# Sequence changes in an antibody Fv modelled against a Pseudomonadota lysozyme

The target was a lysozyme from Pseudomonadota, with the sequence: MAERSVLRNIHINLTRNQFSALVSFTFNVGGAALQRSTLRMKINNHEHSRVSSEFMRWIYGGGHKLPGLIRRRHAEALLYSQDG

The starting Fv, numbered sequentially along each chain (H: marks heavy-chain residues, L: light-chain residues, and target residues have no prefix), was: VH: DVQLQESGPSLVKPSQTLSLTCSVTGDSGVTDFWSWIRKFPGNRLEYMGFVRGGGYEGYNPSLKSRISITRDTSKNQYYLDLNSVTTEDTATYYCANYGLDYWGQGTLVTVSA VL: DIVLTQSPATLSVTPGNSVSLSCRASQSIGNDLHWYQQKSHESPRLLIKYVSNLVSGIPSRFSGSGSGTDFTLSINSVETEDFGMYFCQQSNSDIFTFGGGTKLEIK

Predicted complex (target, then binder):
Amino acid sequence: MAERSVLRNIHINLTRNQFSALVSFTFNVGGAALQRSTLRMKINNHEHSRVSSEFMRWIYGGGHKLPGLIRRRHAEALLYSQDG
Amino acid sequence: DVQLQESGPSLVKPSQTLSLTCSVTGDSGVTDFWSWIRKFPGNRLEYMGFVRGGGYEGYNPSLKSRISITRDTSKNQYYLDLNSVTTEDTATYYCANYGLDYWGQGTLVTVSA
Amino acid sequence: DIVLTQSPATLSVTPGNSVSLSCRASQSIGNDLHWYQQKSHESPRLLIKYVSNLVSGIPSRFSGSGSGTDFTLSINSVETEDFGMYFCQQSNSDIFTFGGGTKLEIK
């Protein structure tokens, strides 16, 4: 389900690492969140250098920054940026 | 840099199948999301359809019964087949990525008896 | 089908003047609206993605605005190389559609 949502929302071709990072993100936040996100728009506009900061916008629960989400977003951003 | 190149016949007779190939270089992606678009005389653009990774494709409803888009990832090629053509299928045909950021140069196909 | 209606069909302008091109969608498409330029004998060139995001290498005199159903491409101080066809395109559905185009020509 997350994989299909990434394929529907991301219109550029992704490397394996980029795809995996986005699948992890989408599994966690949901396809609707990906669809409305500036992350999606930046990726679709080939702004790969902006992606790390866009992941880090998705760290809140109940109006508070959650340490578990911060760690997960950092890991996803790192994976997205790796070659492969 | 991603580059796309269309190839195929420039002349097709009515009722035949129009078959075109798009060859892609410089793409390192694994999601393989590619499109065909055509431009009619009079400057009207029509999105024809796509193919993507996971074996999925989508077609413009106006072409659904006549169109097939397929891919061969081992050759970095994808294909357009348009069946039962008429003179109204005369157009310049483009391949592009799905996001339409990168376009081929286009190939004019004339359908004429 | 999401229909995109572009107006005017032809726009005549003297270089140095500013223009606005309209694109209207038959239903809301959010911000999933993109603008292309096509000159004679060339492939379409992407100018603006997602309403207002200028593509790298496109001059800053191009800008876009709008949301939902009404969108505008603006060219501040038109230059001679800007004449040609302009198309809007939606990506809100999996099967994209294009507007009918606006021809920008010298007055």

All structures and binding effects described here were predicted by computation, and none was measured.

## L:Y50F

With L:Y50F, the predicted hold of the binder on the target loosened. In the starting design, L:Tyr50 of CDR-L2 lay against Met41 and Asn44 and hydrogen-bonded to Asn44. The phenylalanine variant could not be placed reliably on the target. Since phenylalanine keeps the ring and lacks only the hydroxyl, that polar group probably helped to anchor the light chain.

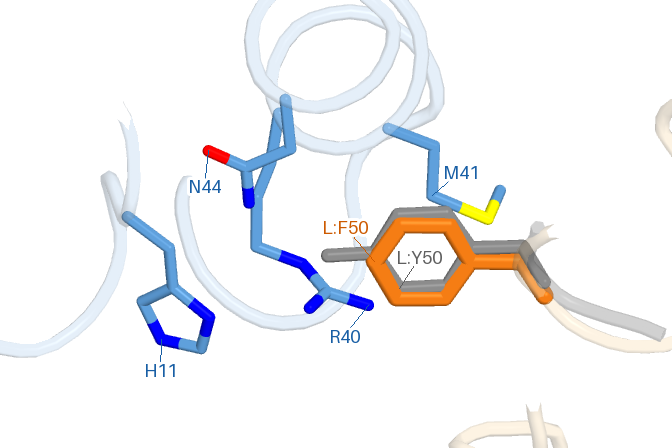
L:Y50F overlaid on the earlier pose, with the old side chain in gray, the new one in orange, and target His11, Arg40, Met41 and Asn44 in blue. The close-ups each come from a single predicted structure, whose polar contacts are dashed; only those that persist from model to model count as bonds in the text.

## H:G29R and L:S91R

When it came to H:G29R with L:S91R, predicted binding got worse. H:Gly29 in CDR-H1 had only grazed Asn13, Leu14 and Thr15, as L:Ser91 in CDR-L3 had grazed His11. No dependable complex emerged with the arginines. Long, charged side chains may have crowded this target loop, although neither change was tested alone.

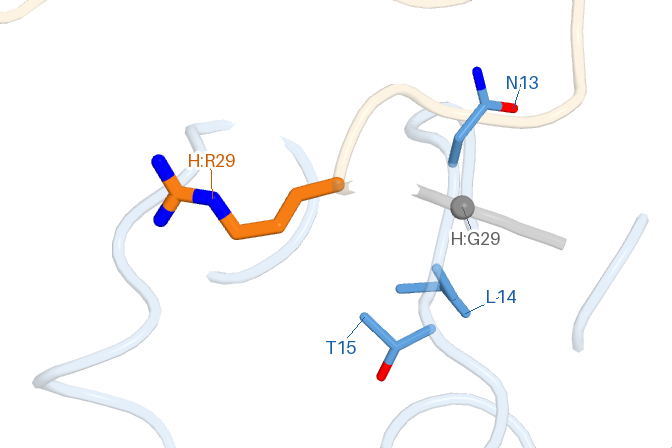
H:G29R overlaid on the earlier pose, beside target Asn13, Leu14 and Thr15.

## H:W34Y and L:Y50N

The variant carrying H:W34Y and L:Y50N was predicted to bind worse than the starting design. H:Trp34 in CDR-H1 had rested on Asn13, and L:Tyr50 on Met41 and Asn44; the positions of their replacements were uncertain. Asparagine is polar but lacks the reach and flat surface of tyrosine, which offered a plausible explanation without excluding a role for H:W34Y.

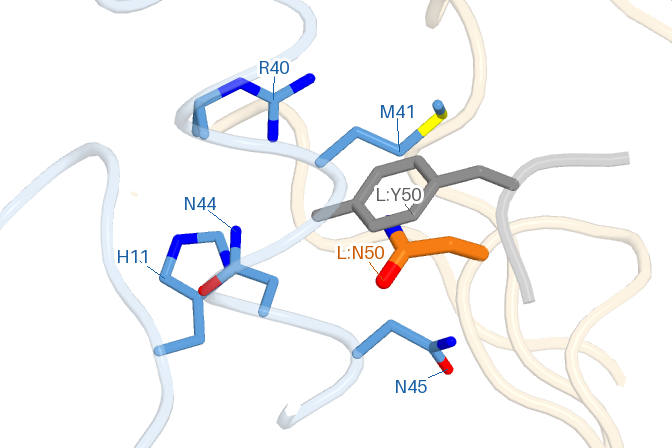
L:Y50N with target His11, Arg40, Met41, Asn44 and Asn45.

## H:Y56W and H:G99S

Our calculations indicated that H:Y56W with H:G99S favored complex formation, and this variant became the best design so far. In CDR-H2, H:Tyr56 had packed against and hydrogen-bonded to Arg4, whereas the tryptophan lay on Leu7 and Arg8. In CDR-H3, H:Ser99 kept the main-chain hydrogen bond that glycine had made with His11 and added packing against it.

Elsewhere, L:Asp94 gained a salt bridge to Arg8, and H:Tyr102 lost its packing on His46. The broad indole may have suited the nonpolar parts of the leucine and arginine, but either change could have supplied the benefit.

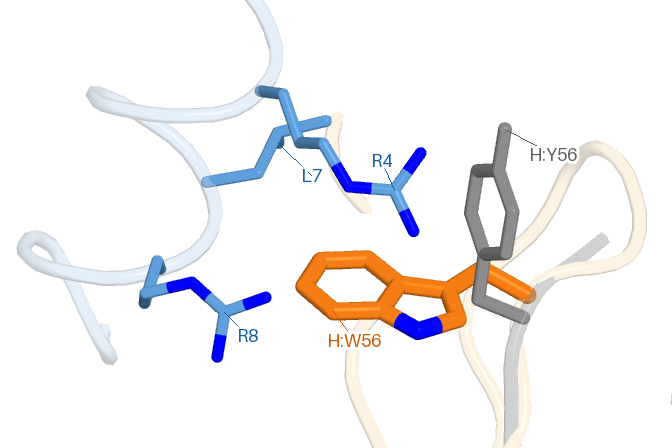
H:Y56W with target Arg4, Leu7 and Arg8.

## H:D101H

The H:D101H mutant was expected to bind far less avidly than the best design so far. H:Asp101 in CDR-H3 had packed against His46 and hydrogen-bonded to it, and with histidine the model settled on no trustworthy arrangement. In this sequence, a larger and mostly neutral ring apparently could not stand in for the carboxylate.

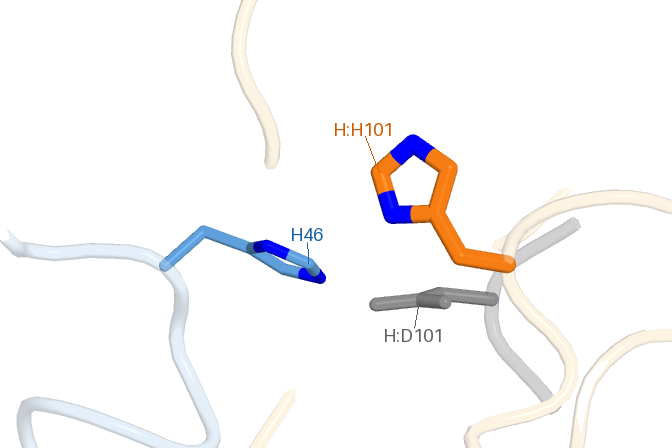
H:D101H beside target His46.

## H:D32W, H:W34Y and H:D101H

With H:D32W, H:W34Y and H:D101H together, the modelled hold on the target tightened, and all three were carried forward. H:Trp32 in CDR-H1 kept the aspartate's hydrogen bond to Asn13, which ran through the binder's backbone. H:Trp34 had by now only brushed Asn13, and H:Tyr34 made no consistent contact. H:His101 still packed on His46, but it hydrogen-bonded to Asn45 instead and also packed there.

Hydrogen bonds appeared from the H:Val30 backbone to Asn13 and from L:Tyr50 to Arg40. The bond from L:Lys49 to the Asn44 backbone disappeared, as did packing of H:Thr31 on Leu14 and L:Phe96 on His11. Because H:D101H alone had been strongly unfavorable, its effect seemed to depend on one or both CDR-H1 changes.

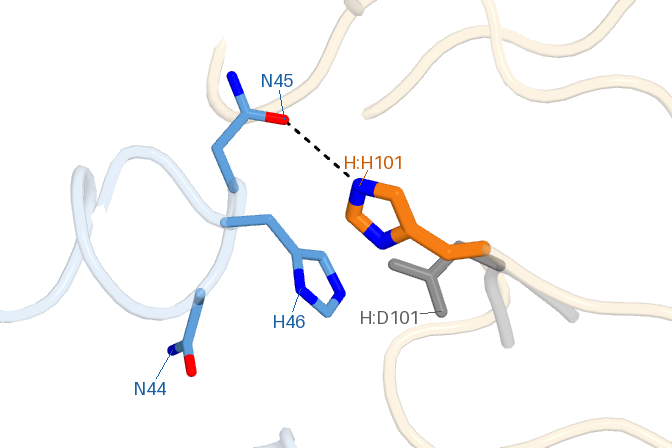
H:D101H with target Asn44, Asn45 and His46.

## L:F96W

As for L:F96W, computed binding got much worse. L:Phe96 in CDR-L3 had made only glancing contact with His11, and the tryptophan variant had no well-defined binding position. Losing so slight a contact would hardly explain the result; the larger ring may instead have lacked room.

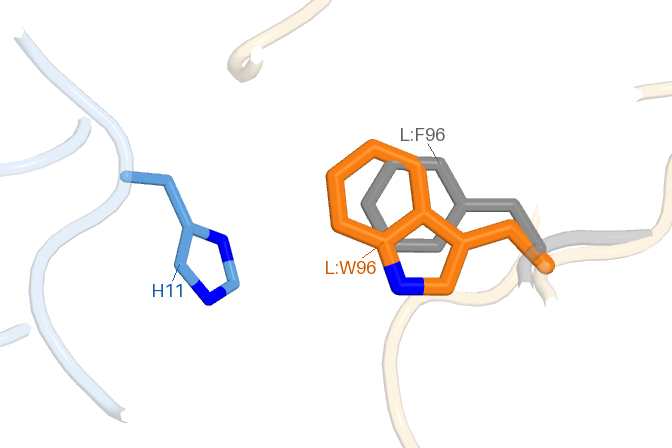
L:F96W overlaid on the earlier pose, beside target His11.

## H:Y102F and L:N53T

The variant combining H:Y102F and L:N53T bound the target worse in the prediction. At H:102 in CDR-H3, both rings merely skimmed His46. In CDR-L2, L:Asn53 had lightly touched Lys42, Asn45 and Glu47, while threonine reached only the latter two.

The clearer losses lay nearby: H:His101 gave up its hydrogen bond to Asn45 and its packing on His46, and L:Tyr50 its bond to Arg40. One or both of these conservative changes may therefore have unsettled neighboring contacts.

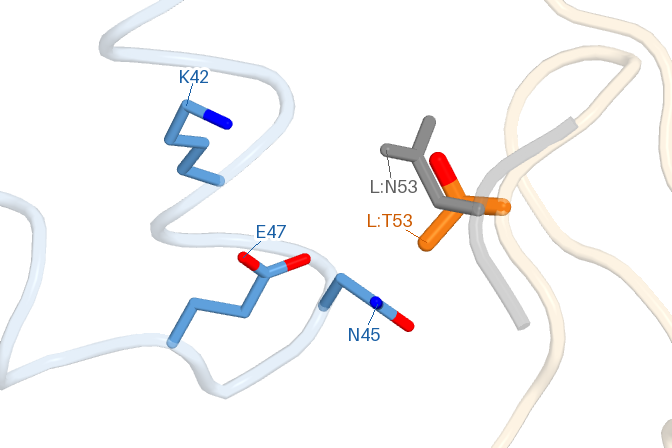
L:N53T with target Lys42, Asn45 and Glu47.

## H:V30T, L:K49F and L:Y50F

Our calculations indicated that H:V30T, L:K49F and L:Y50F together strongly disfavored complex formation. H:Val30 in CDR-H1 had made backbone hydrogen bonds to Asn13 and Leu14 and leaned on Arg16. The framework residue L:Lys49 had rested on Asn45, while L:Tyr50 had covered Arg40, Met41 and Asn44, hydrogen-bonding to Arg40 and Asn44.

The variant gave no credible complex. Loss of the tyrosine hydroxyl, already unfavorable alone, probably contributed, but the share of each change was unresolved.

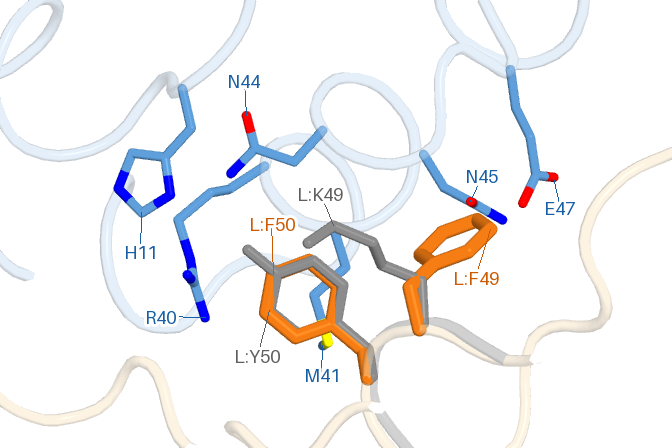
L:Y50F and L:K49F overlaid on the earlier pose, with target His11, Arg40, Met41, Asn44, Asn45 and Glu47.

## L:V55H

The L:V55H mutant was expected to bind less avidly than the best design so far. L:Val55 in CDR-L2 had just reached Asn45, whereas histidine found no lasting partner. In the heavy chain, H:Phe33 gained packing on Ile10, H:Tyr34 bonded to Asn13, H:Trp56 shifted from Arg4 to Arg8, and H:Thr31 lost a hydrogen bond to the Ile12 backbone. These mixed shifts did not clearly explain the outcome.

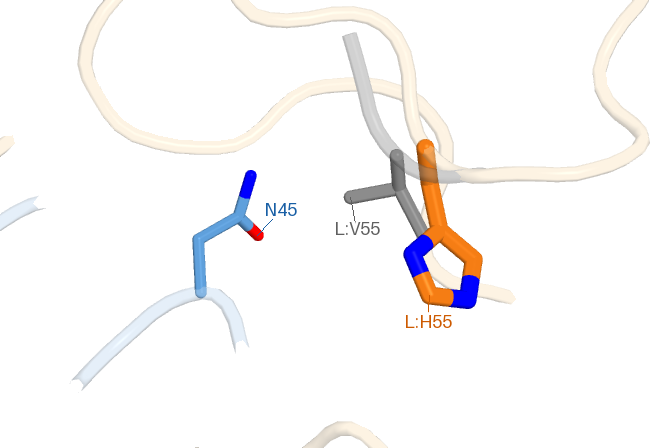
L:V55H beside target Asn45.

## H:G29M and H:H101N

With H:G29M and H:H101N, the predicted hold loosened greatly. H:Gly29 had sat at the edge of Asn13, Leu14 and Thr15, and H:His101 had bonded to Asn45 while packing on Asn45 and His46. The new contacts could not be assigned with confidence. Methionine may have crowded a site suited to glycine, or asparagine may have failed to replace the histidine ring.

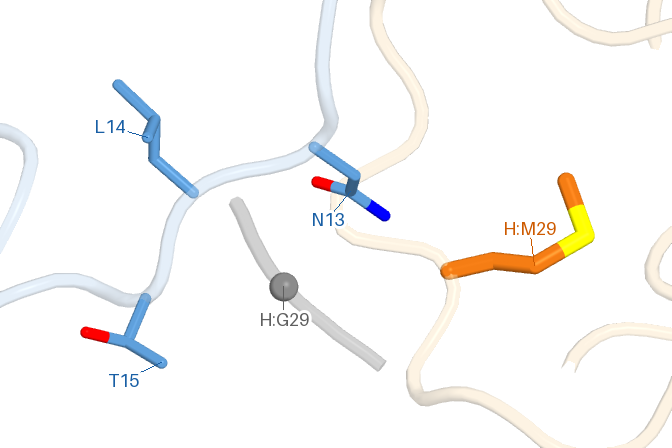
H:G29M overlaid on the earlier pose, beside target Asn13, Leu14 and Thr15.

## H:R52L

When it came to H:R52L, modelled binding got far worse. H:Arg52 in CDR-H2 had lain against Leu7 and hydrogen-bonded to its backbone, and the leucine variant could not be positioned reliably. A leucine side chain cannot donate a hydrogen bond to a backbone carbonyl, which suggested that the long polar reach of arginine mattered here.

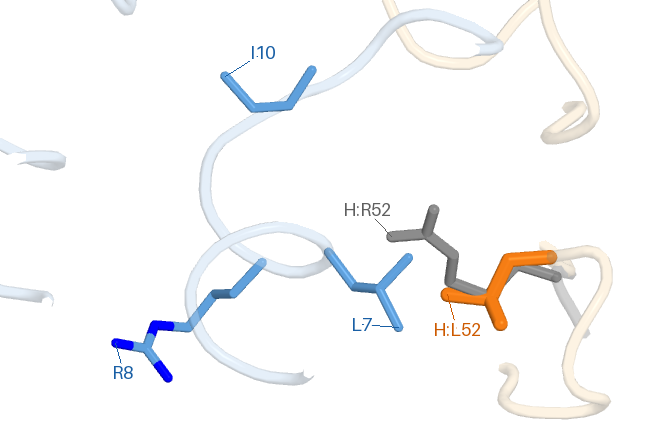
H:R52L overlaid on the earlier pose, with target Leu7, Arg8 and Ile10.

## H:Y98G

The H:Y98G variant was predicted to bind the target better and became the best design so far. H:Tyr98 in CDR-H3 had packed against His11, which glycine scarcely touched. Packing appeared between H:Val30 and Phe19, H:Thr31 and Leu14, and H:Trp56 and Arg8. It was lost between H:Arg52 and Leu7 and between H:Ser99 and His11, along with the H:His101 bond to Asn45. Removing the ring may have let the other heavy-chain loops settle more closely on the target.

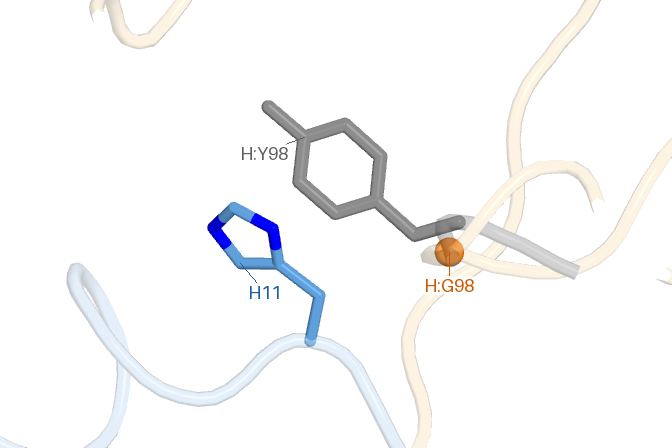
H:Y98G beside target His11.

## H:D27Y

Our calculations indicated that H:D27Y disfavored complex formation. H:Asp27 in CDR-H1 had both packed against Asn13 and hydrogen-bonded to it, whereas tyrosine kept only the packing. With no other contact altered, the likeliest cause was the lost bond, for which a short carboxylate is a good acceptor.

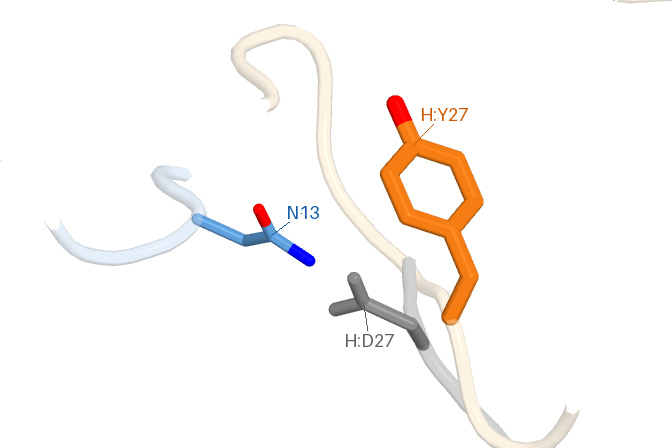
H:D27Y beside target Asn13.

## L:L54A

The L:L54A mutant was expected to bind about as avidly as the best design so far, and the change was not kept. Neither leucine nor alanine at this CDR-L2 position touched the target consistently. L:Tyr50 lost packing on Asn45, apparently at little cost.

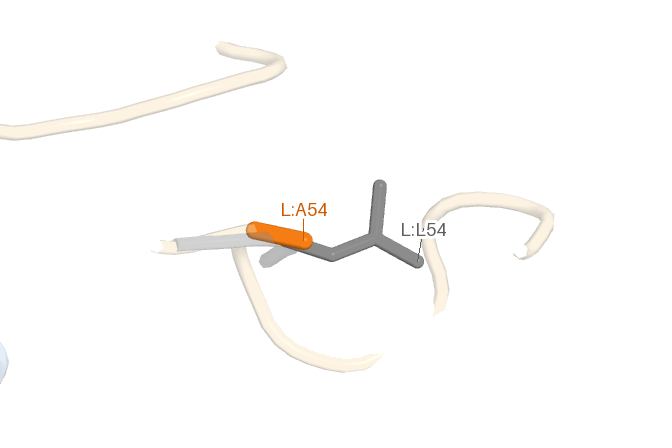
L:L54A, with no target residue near enough to be drawn.

## H:L100G

With H:L100G, the computed hold on the target tightened, and the change was retained. Neither residue at this CDR-H3 position made a persistent target contact, so the benefit was presumably indirect. The adjacent H:Ser99 recovered its main-chain hydrogen bond and packing with His11, and H:Arg52 bonded to the Arg8 backbone. Meanwhile, H:Ser28 lost a backbone bond to Asn13, and H:Trp56 lost packing on Arg4 and Leu7. The flexibility of glycine may have helped the loop fit against His11.

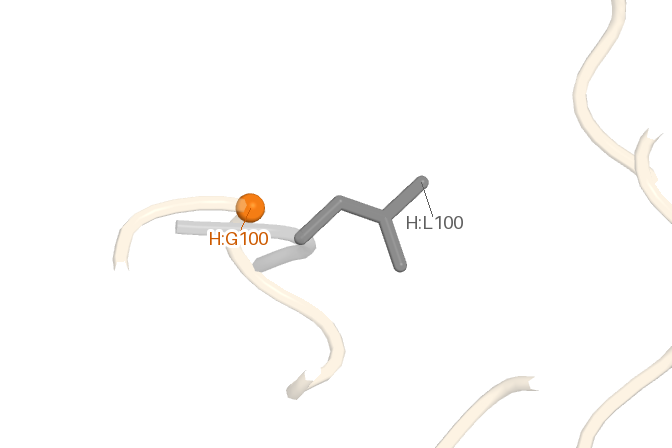
H:L100G, with no target residue within drawing range.

## H:G98Q

In the case of H:G98Q, predicted binding got worse. Glutamine packed against His11, which glycine had only grazed, but H:Val30 lost its packing on Phe19. This mirrored the result with tyrosine, suggesting that a sizeable side chain here gained local contact at the expense of fit elsewhere.

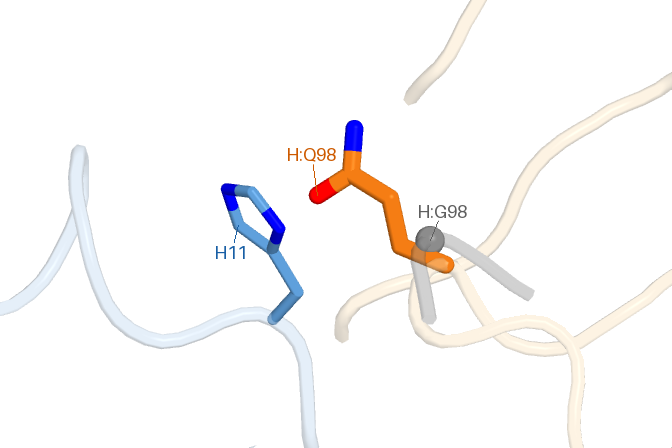
H:G98Q beside target His11.

## L:Y50R and L:L54I

The variant with L:Y50R and L:L54I was predicted to bind far worse. L:Tyr50 had lain across Arg40, Met41 and Asn44 and bonded to Asn44, and the L:Leu54 backbone had by this stage bonded to Asn45. No convincing complex was obtained. Arginine removed the aromatic ring and may have brought positive charge close to Arg40, although an effect of the branched isoleucine could not be excluded.

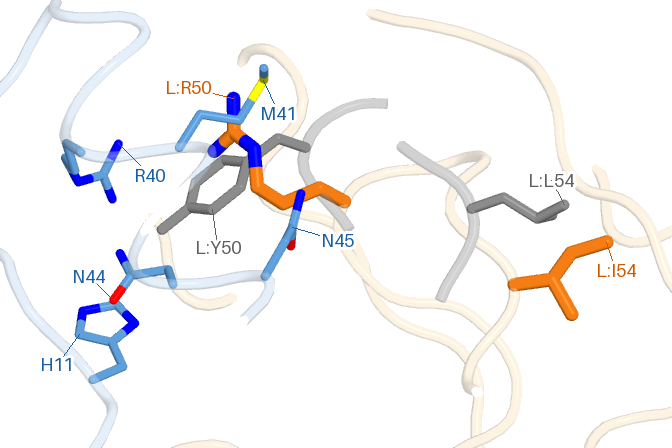
L:Y50R and L:L54I with target His11, Arg40, Met41, Asn44 and Asn45.

## The final design and the target's preferences

The best design overall carried H:D32W, H:W34Y, H:Y56W, H:Y98G, H:G99S, H:L100G and H:D101H. It was predicted to bind far better than the starting design, through a confidently modelled interface.

Its sequence was: VH: DVQLQESGPSLVKPSQTLSLTCSVTGDSGVTWFYSWIRKFPGNRLEYMGFVRGGGWEGYNPSLKSRISITRDTSKNQYYLDLNSVTTEDTATYYCANGSGHYWGQGTLVTVSA VL: DIVLTQSPATLSVTPGNSVSLSCRASQSIGNDLHWYQQKSHESPRLLIKYVSNLVSGIPSRFSGSGSGTDFTLSINSVETEDFGMYFCQQSNSDIFTFGGGTKLEIK

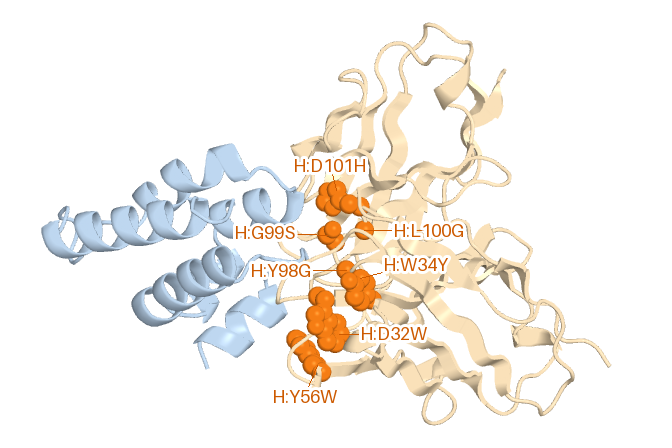
The whole final complex, with the target in pale blue, the binder in pale orange, and side chains that differ from the start as orange spheres.

The predictions favored a heavy chain that engaged the target loop from His11 to Leu14 largely through backbone hydrogen bonds, made by H:30 to H:32 and H:99. A short acceptor, H:Asp27, suited Asn13. The compact H:Val30 and H:Thr31 packed against Phe19, and the rings of H:Phe33 and L:Phe96 against His11. Glycine was preferred at H:98 and H:100, on either side of H:Ser99. At Leu7 and Arg8, the favored arrangement used a long hydrogen-bond donor, H:Arg52, with the aromatic H:Trp56 and acidic L:Asp94 meeting Arg8.

From Arg40 to His46, the models favored a ring bearing a hydroxyl, L:Tyr50, accompanied by the L:Asp32 salt bridge to Arg40, packing from L:Lys49 and a hydrogen bond from L:Asn53 to Lys42. Histidine at H:101 engaged Asn45 and His46, but was favored only in the company of H:D32W and H:W34Y.

The predictions argued against losing the polar groups of L:Tyr50, H:Arg52 or H:Asp27, and against larger side chains at H:98, L:96 or L:55. Long side chains at H:29 also appeared unfavorable, though they were tested only alongside other changes. Overall, the models favored preserving the polar anchors while keeping the CDR-H3 residues beside His11 small.